Target: polymerase beta nucleotidyltransferase domain-containing protein from Candidatus Wolfebacteria.

Target sequence: MDEALIILFGSRAKGTARESSDFDVAVLKDHPIDYFGSEFGDMLRFMSEKFHMPYDRIDLVDLFDASPLLWHEAATHGKLLQGIEGQFVGFKIRAWKRFMGAQKLYRMRFTHLAEKMKTFT

Starting nanobody, numbered sequentially along the chain: QVQLVESGGGLVQAGGSLRLSCAASGRTFSILKMGWFRQAPGKERESVAAIDWSSGDTHYADSVKGRFTISRDNSKNTVYLQMNSLKPEDTAVYYCAAESKDGGNRNSPRLYWGQGTQVTVSS

This is the structural model for those sequences.
Amino acid sequence: MDEALIILFGSRAKGTARESSDFDVAVLKDHPIDYFGSEFGDMLRFMSEKFHMPYDRIDLVDLFDASPLLWHEAATHGKLLQGIEGQFVGFKIRAWKRFMGAQKLYRMRFTHLAEKMKTFT
Amino acid sequence: QVQLVESGGGLVQAGGSLRLSCAASGRTFSILKMGWFRQAPGKERESVAAIDWSSGDTHYADSVKGRFTISRDNSKNTVYLQMNSLKPEDTAVYYCAAESKDGGNRNSPRLYWGQGTQVTVSS
């Protein structure tokens, strides 16, 4: 079996969803999803049948090339729908590392800008 | 958000031709790919044709290959589907779709849909 992770996230995972809310579903495979090939339709069909999500209300998000912030959102508030728990733990660790690296870079830029502002005021 | 508007559908006799257009508008950060899906009554929506926005590489479903041609005009954010040698089996609602990044902190490709245009091929 491919080491795919399927993660419910967003308002439905946080318990803040309304009845009309979409199902935010993140997917991580070893390759990017081909939205215009059969893979996308097959995944929507799988989720609709297995998890009883209305086909037209699934908002599928590909994590393969996604930003550290999106990985963080899926890792922090997400609920694993499909996949191996050990691989989900590994994903959360990688998401945290990516998030901390991104925050360190932003913090370095912010500190540098603040120091520049002191020298010109 | 991206808004997609299809046009060019209608009724045509078998063997005829139609050309569909789809214009993207709104705040588009980065279109990656555009294309067409179709859905016949009682059937699942299926991919018909797609074009990579930057390279112009195309892909077609086997059922339409050789009869349909997808093309683009990047300056107008518009994709076209030339449908030749139409068959009754091509009768469906045709949906424009765009894979686009929305930028910002999520910066992940999403698929956007048009409202659809009816194509009816009579025998």

All structures and outcomes here are computed predictions, and none has been tested experimentally.

## Mutant 1: L111K

With L111K, predicted binding is greatly reduced. In the starting design, CDR3 residue L111 rests against the target's Y35, F36 and F40, whereas the mutant cannot be placed reliably on the target. Burying a charge among these aromatic rings is probably too costly. The starting design remains the baseline.

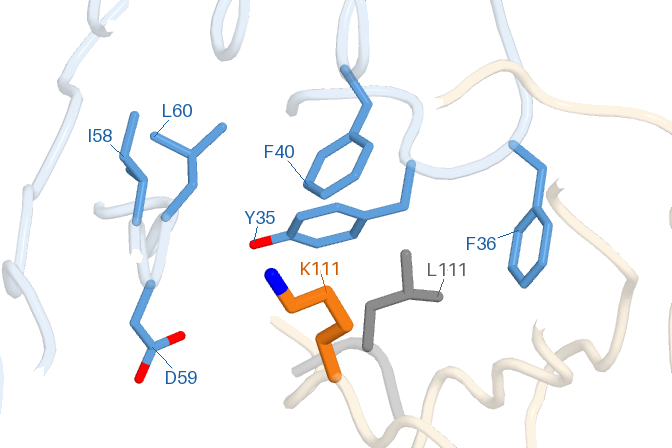
L111K near target Y35, F36 and F40, with the old side chain in gray, the new one in orange and target residues in blue. Dashes in these pictures mark polar contacts in a single prediction; a bond that most other predictions lack is treated as absent in the text.

## Mutant 2: D52N/P109T/L111I

D52N/P109T/L111I improves predicted binding and becomes the baseline. In CDR3, P109 only grazes target Y35, while T109 hydrogen-bonds through its backbone to target Y35 and D62. Unlike proline, threonine has a backbone NH to donate. I111 keeps target Y35 and F40 but loses F36, and nanobody W113 now meets F40. CDR2 position 52 makes no lasting contact either way. The new hydrogen bonds are a plausible cause, though no mutation is tested alone.

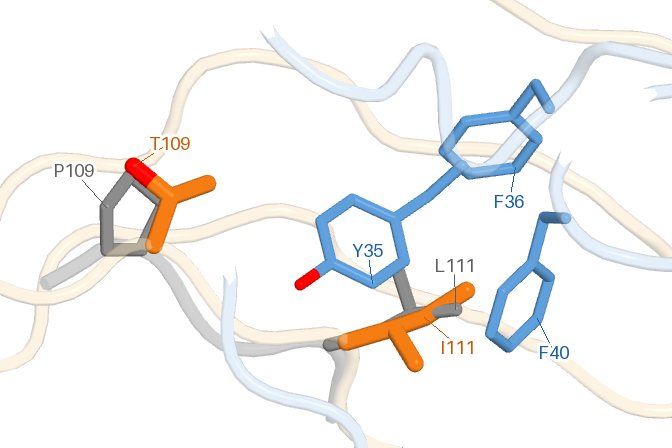
L111I and P109T, with target Y35, F36 and F40.

## Mutant 3: K101E/N107A/I111L

Predicted binding is reduced by K101E/N107A/I111L, so the baseline stays. In CDR3, E101 loses the lysine's faint contact with target D65, possibly through repulsion between the acids. A107 skims target D65, A66 and S67 just as the asparagine does. L111 regains target F36, but that extra contact does not bring a net gain.

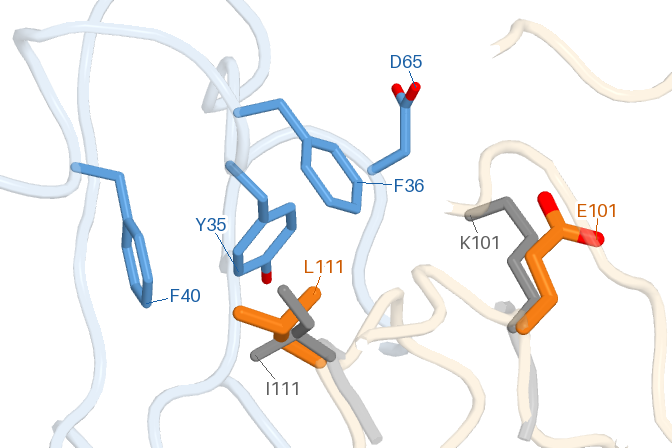
I111L and K101E, with target Y35, F36, F40 and D65.

## Mutant 4: G35D/R106P/N107F

For G35D/R106P/N107F, predicted binding is sharply reduced, and no dependable complex emerges. Baseline R106 hydrogen-bonds through its backbone to target S67, lies against L70 and forms a salt bridge with E73. Proline has neither its charge nor its backbone NH. The other mutations add an acid in CDR1 beside target F36 and a ring beside the target's D65–S67 loop, so any of the three could contribute.

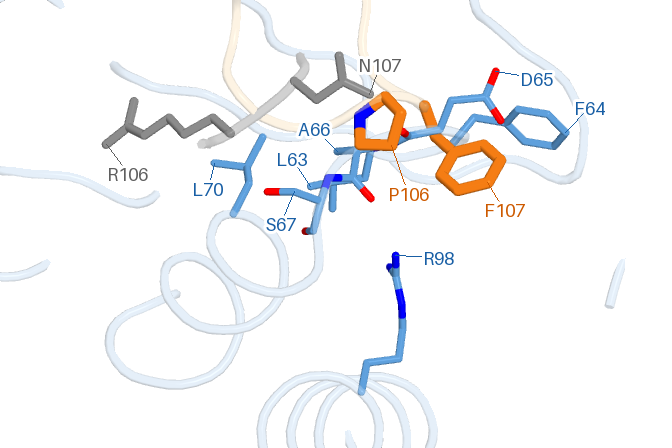
N107F and R106P overlaid on the baseline pose, with target D65, A66, S67 and L70.

## Mutant 5: K101R/T109D/R110I

K101R/T109D/R110I greatly reduces predicted binding and leaves the nanobody's position uncertain. In the baseline, CDR3 residue R110 pairs with target D59 and leans on V61, while T109 bonds to the backbone of target D62. Isoleucine cannot form the salt bridge, and aspartate brings a negative charge toward an already acidic strand. Both look more disruptive than K101R, which keeps its charge near target D65.

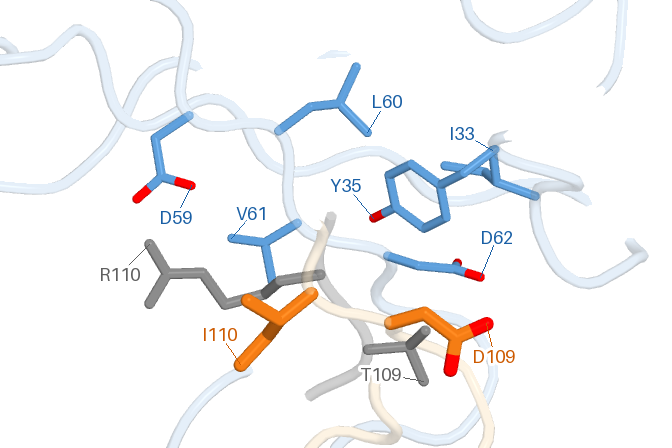
R110I and T109D overlaid on the baseline pose, with target Y35, D59, V61 and D62.

## Mutant 6: A97Y/R106T/N107Y

With A97Y/R106T/N107Y, predicted binding is much reduced, and the modelled arrangement is unreliable. A97, at the base of CDR3, touches target F36 in the baseline, where a tyrosine may not fit. T106 cannot replace the arginine's salt bridge to target E73, and Y107 adds bulk next to the target's D65–S67 loop. These effects cannot be separated.

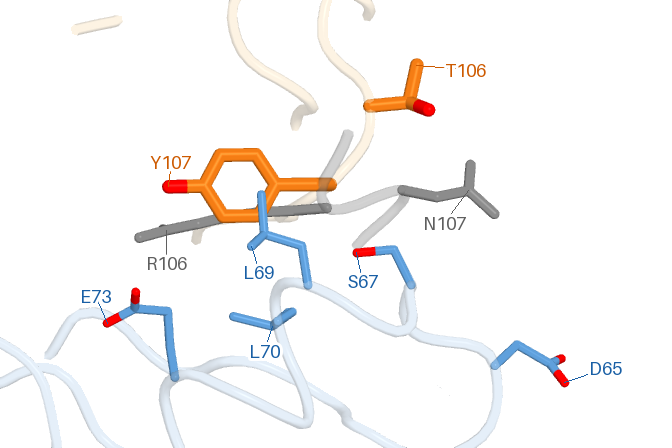
N107Y and R106T, with target D65, S67, L70 and E73.

## Mutant 7: S108A

S108A improves predicted binding and is carried forward. In the baseline, this CDR3 serine only brushes target V61, D62 and L70, with no hydrogen bond. Alanine keeps those light contacts and adds A66, while nanobody E99 gains a hydrogen bond to the backbone of target Y35. Removing an unpaired hydroxyl from largely nonpolar surroundings may help the loop settle.

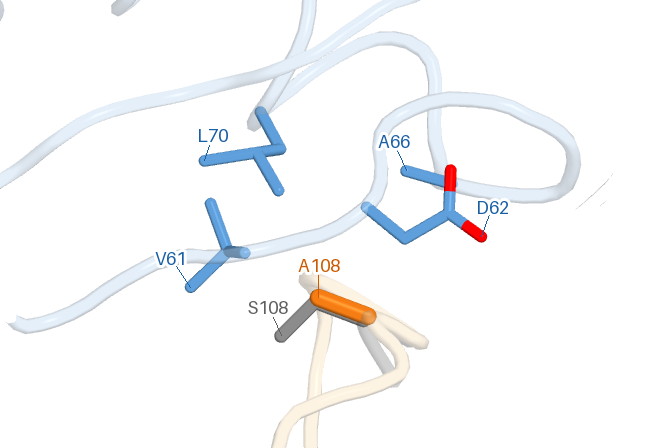
S108A, with target V61, D62, A66 and L70.

## Mutant 8: G35Y/N105Y/I111E

Predicted binding is greatly reduced with G35Y/N105Y/I111E, which yields no trustworthy complex. Glutamate replaces an isoleucine lying against target Y35 and F40. Together with L111K, this suggests that the aromatic patch disfavors either charge. The tyrosines could also crowd the interface, since nanobody G35 is close to target F36, and N105 touches target L69 and bonds through its backbone to S67.

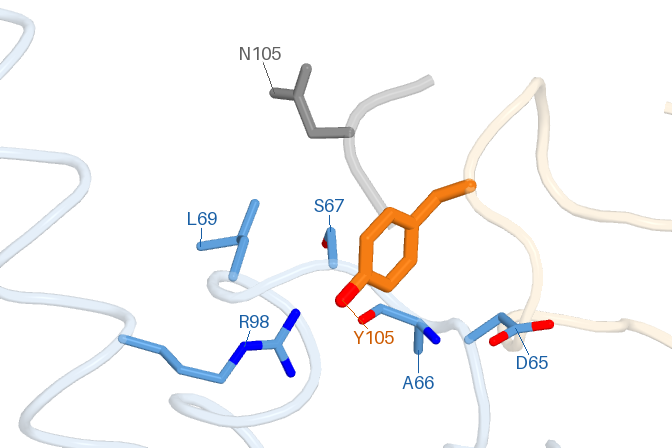
N105Y overlaid on the baseline pose, with target A66, S67 and L69.

## Mutant 9: G35E/R110I/I111L

G35E/R110I/I111L strongly reduces predicted binding, with no settled placement on the target. Leucine at 111 is compatible with a defined complex in earlier designs, so the other mutations are likelier causes. R110I removes the salt bridge to target D59, and G35E puts a charged side chain beside target F36, where the baseline has no side chain at all.

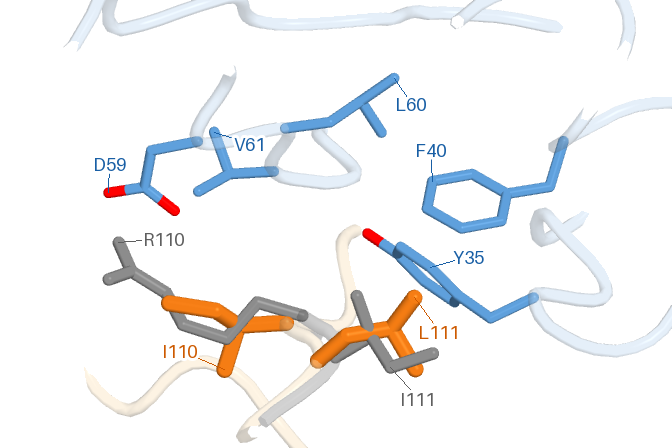
R110I and I111L overlaid on the baseline pose, with target Y35, F40, D59 and V61.

## Mutant 10: K33R/R106N/I111L

For K33R/R106N/I111L, predicted binding is reduced. In CDR1, R33 reproduces the lysine's salt bridge to target D34 and its contact with F36. N106 keeps the backbone bonds to target S67 and the contact with L70, but loses the salt bridge to E73. L111 again reaches target F36, while nanobody E99 loses its bond to target Y35. The missing polar interactions may account for the decline.

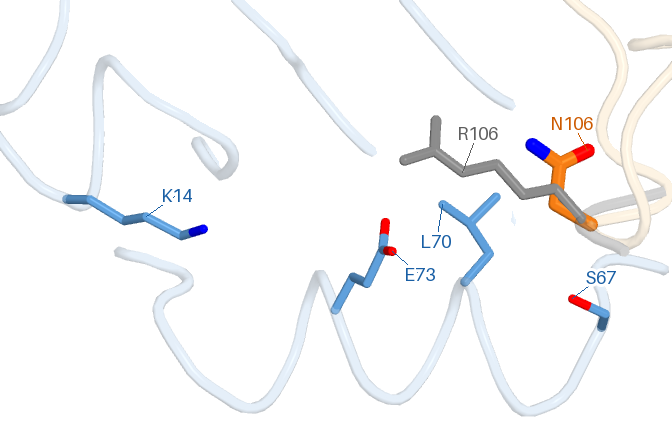
R106N, with target S67, L70 and E73.

## Mutant 11: A97F/R106L/I111V

A97F/R106L/I111V leaves predicted binding greatly reduced and the complex poorly defined. All three new residues are hydrophobic, but shape and charge probably matter too. Phenylalanine may collide with target F36, leucine cannot pair with target E73, and valine offers less surface than isoleucine to target Y35 and F40.

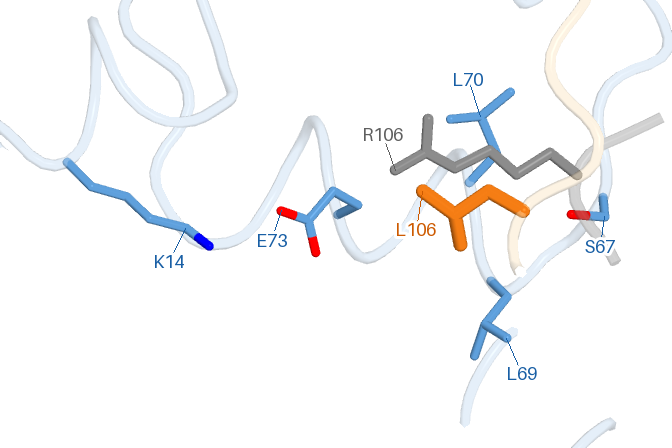
R106L, with target S67, L69, L70 and E73.

## Mutant 12: A50D/E99R/N107E

With A50D/E99R/N107E, predicted binding is heavily reduced, and no reliable arrangement is found. Baseline E99 lies near the like-charged target D34, so arginine might seem a better match, but the glutamate also rests on target Y35 and bonds to its backbone. Meanwhile, D50 puts a charge where a CDR2 alanine touches target F36, and E107 replaces an asparagine bonded to the backbone of the acidic target D65. Any benefit from E99R could be masked.

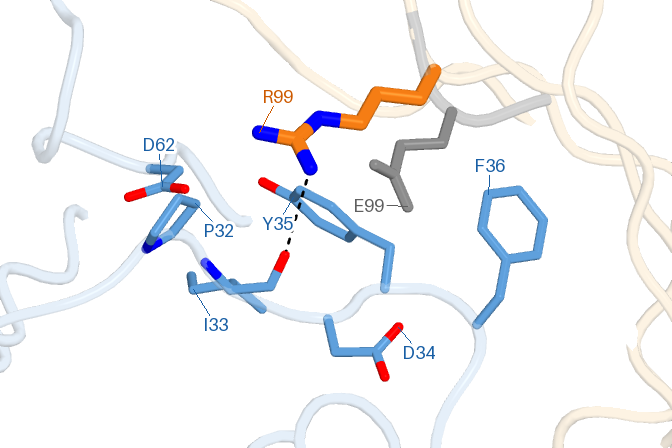
E99R, with target D34, Y35 and F36.

## Mutant 13: K33R/N107S/R110V

K33R/N107S/R110V reduces predicted binding. R33 again keeps target D34 and F36. Position 107 trades its bond to target D65 for a backbone bond to S67, and nanobody K101 picks up D65. V110 loses the salt bridge to target D59 and only skims Y35, L60 and V61, which is a likely cost. Nanobody E99 also loses its bond to target Y35, and R106 its bond to the backbone of target S67.

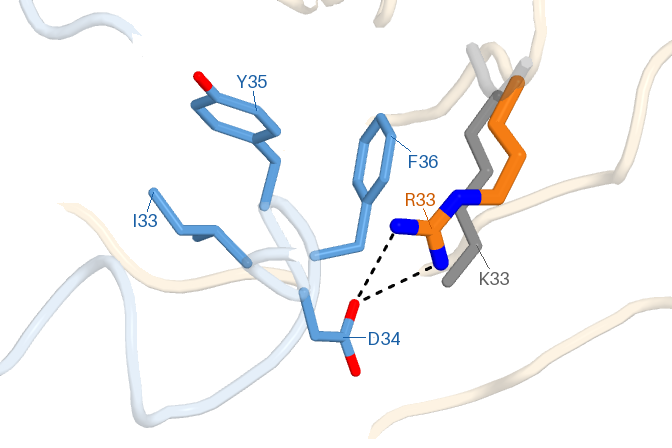
K33R, with target D34, Y35 and F36.

## Mutant 14: A97I

Predicted binding is greatly reduced by A97I alone. Isoleucine still touches target F36, but contacts shift elsewhere. Nanobody E99 loses its bond to target Y35 and N105 leaves target L69, while framework residues F37 and R45 gain target F40 and Y55, respectively. The extra bulk seems to push the partners into a poorer fit, consistent with the mutants carrying tyrosine or phenylalanine here.

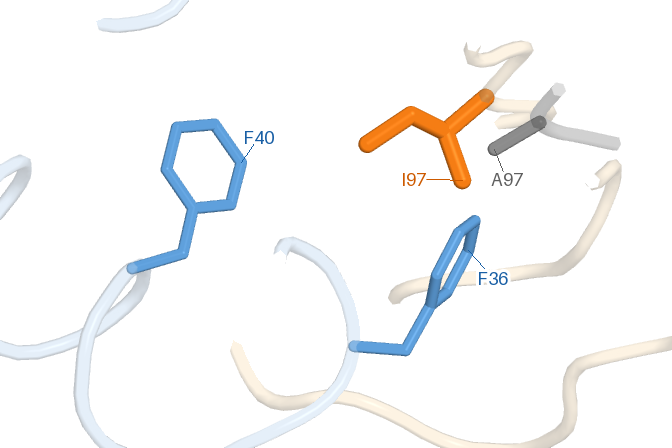
A97I, with target F36 and F40.

## Mutant 15: L32K/N105P/N107G

L32K/N105P/N107G improves predicted binding and becomes the baseline. In CDR1, L32 has no lasting contact, whereas K32 forms a salt bridge with target D65, which nanobody K101 now also engages. P105 preserves the asparagine's contacts with target S67 and L69. G107 gives up the bond to target D65 and takes over the backbone bonds to S67 from nanobody R106, which moves from target L70 to L69. The added charge pair and a turn favored by proline and glycine could both help, but their shares are unknown.

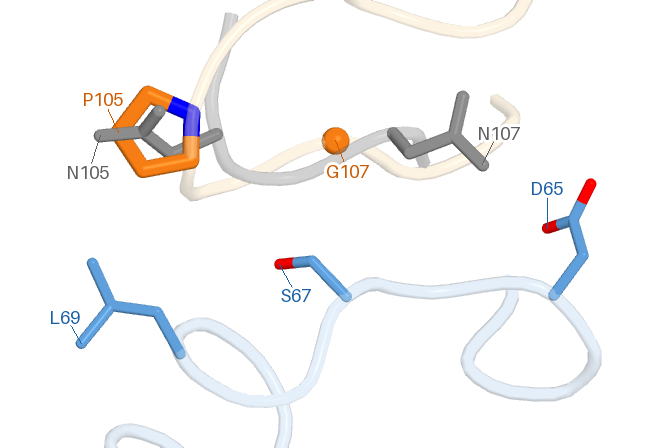
N107G and N105P, with target D65, S67 and L69.

## Mutant 16: K32L/G107R/R110Y

With K32L/G107R/R110Y, predicted binding is markedly reduced. L32 loses the salt bridge to target D65, and Y110 keeps target V61 but loses the salt bridge to D59. R107 merely rests against target S67, whose hydrogen bonds return to nanobody R106. The new arginine apparently cannot make up for the lost charge pairs.

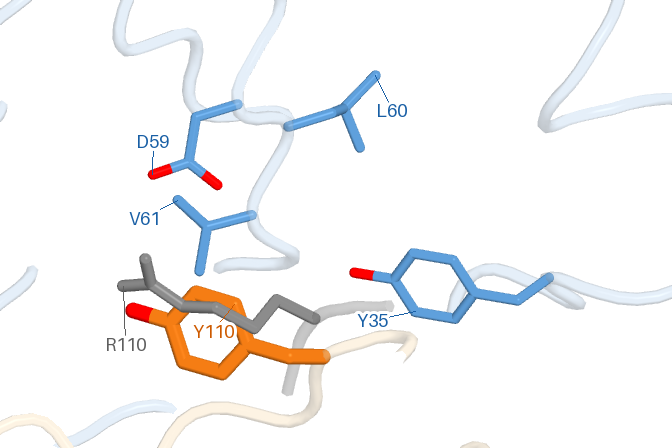
R110Y, with target Y35, D59, L60 and V61.

## Mutant 17: K32R/G107S/R110D

K32R/G107S/R110D greatly reduces predicted binding. Although still positive, R32 makes no lasting contact, and nanobody K101 pairs with target D65 instead. S107 loses the glycine's hydrogen bonds to target S67. D110 only grazes target Y35 and L60, and it probably repels target D59, which the arginine attracts.

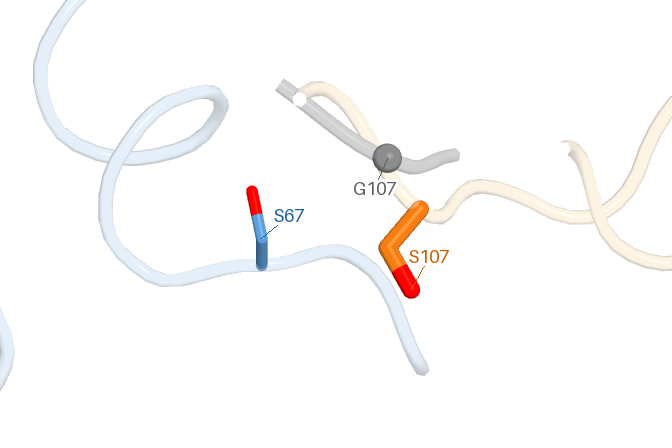
G107S, with target S67.

## What the predictions favor

The best design overall is mutant 15, which carries L32K/D52N/N105P/N107G/S108A/P109T/L111I. Its predicted binding is greatly improved over the start, and its interface is modelled with confidence.

Final sequence: QVQLVESGGGLVQAGGSLRLSCAASGRTFSIKKMGWFRQAPGKERESVAAINWSSGDTHYADSVKGRFTISRDNSKNTVYLQMNSLKPEDTAVYYCAAESKDGGPRGATRIYWGQGTQVTVSS

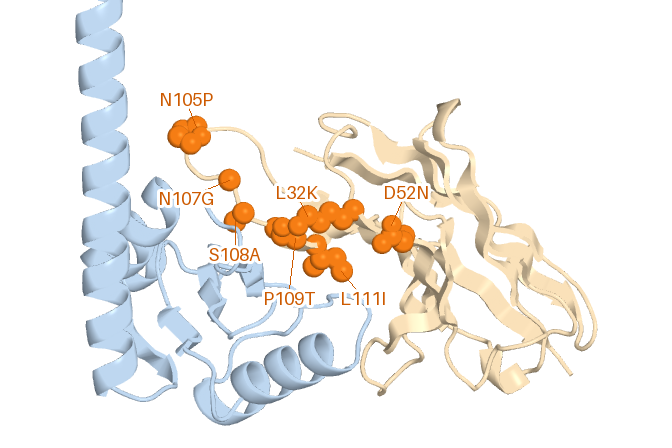
The whole final complex, with the target in pale blue, the nanobody in pale orange and side chains that differ from the start as orange spheres.

The predictions favor a close, nonpolar fit around the target's Y35, F36 and F40. Nanobody F37, S47, A50 and A97 surround target F36, while I111 and W113 cover F40. Position 111 suits a hydrophobic residue, with isoleucine in the best design, and position 97 suits a small one. Single mutations argue directly against lysine at 111 and isoleucine at 97. Combined mutants also caution against charge or bulk at nanobody G35 and an acid at A50.

Around this patch, the target's acids favor positive partners: nanobody K32 with target D65, K33 with D34, R106 with E73, and R110 with D59. Every mutant replacing R106 or R110 has reduced predicted binding, though always alongside other mutations. On the framework side, nanobody E44 pairs with target R45 and bonds to Y55.

In CDR3, the favored residues are compact and leave the backbone free to hydrogen-bond: P105 and G107 to target S67, and T109 to target Y35 and D62, with A108 against target A66. Nanobody E99 bonds to target Y35 despite the nearby D34. The predictions favor keeping these contacts and avoiding large side chains at 107, acids facing the target's D59–D65 stretch, and extra hydrophobic bulk at the expense of a salt bridge.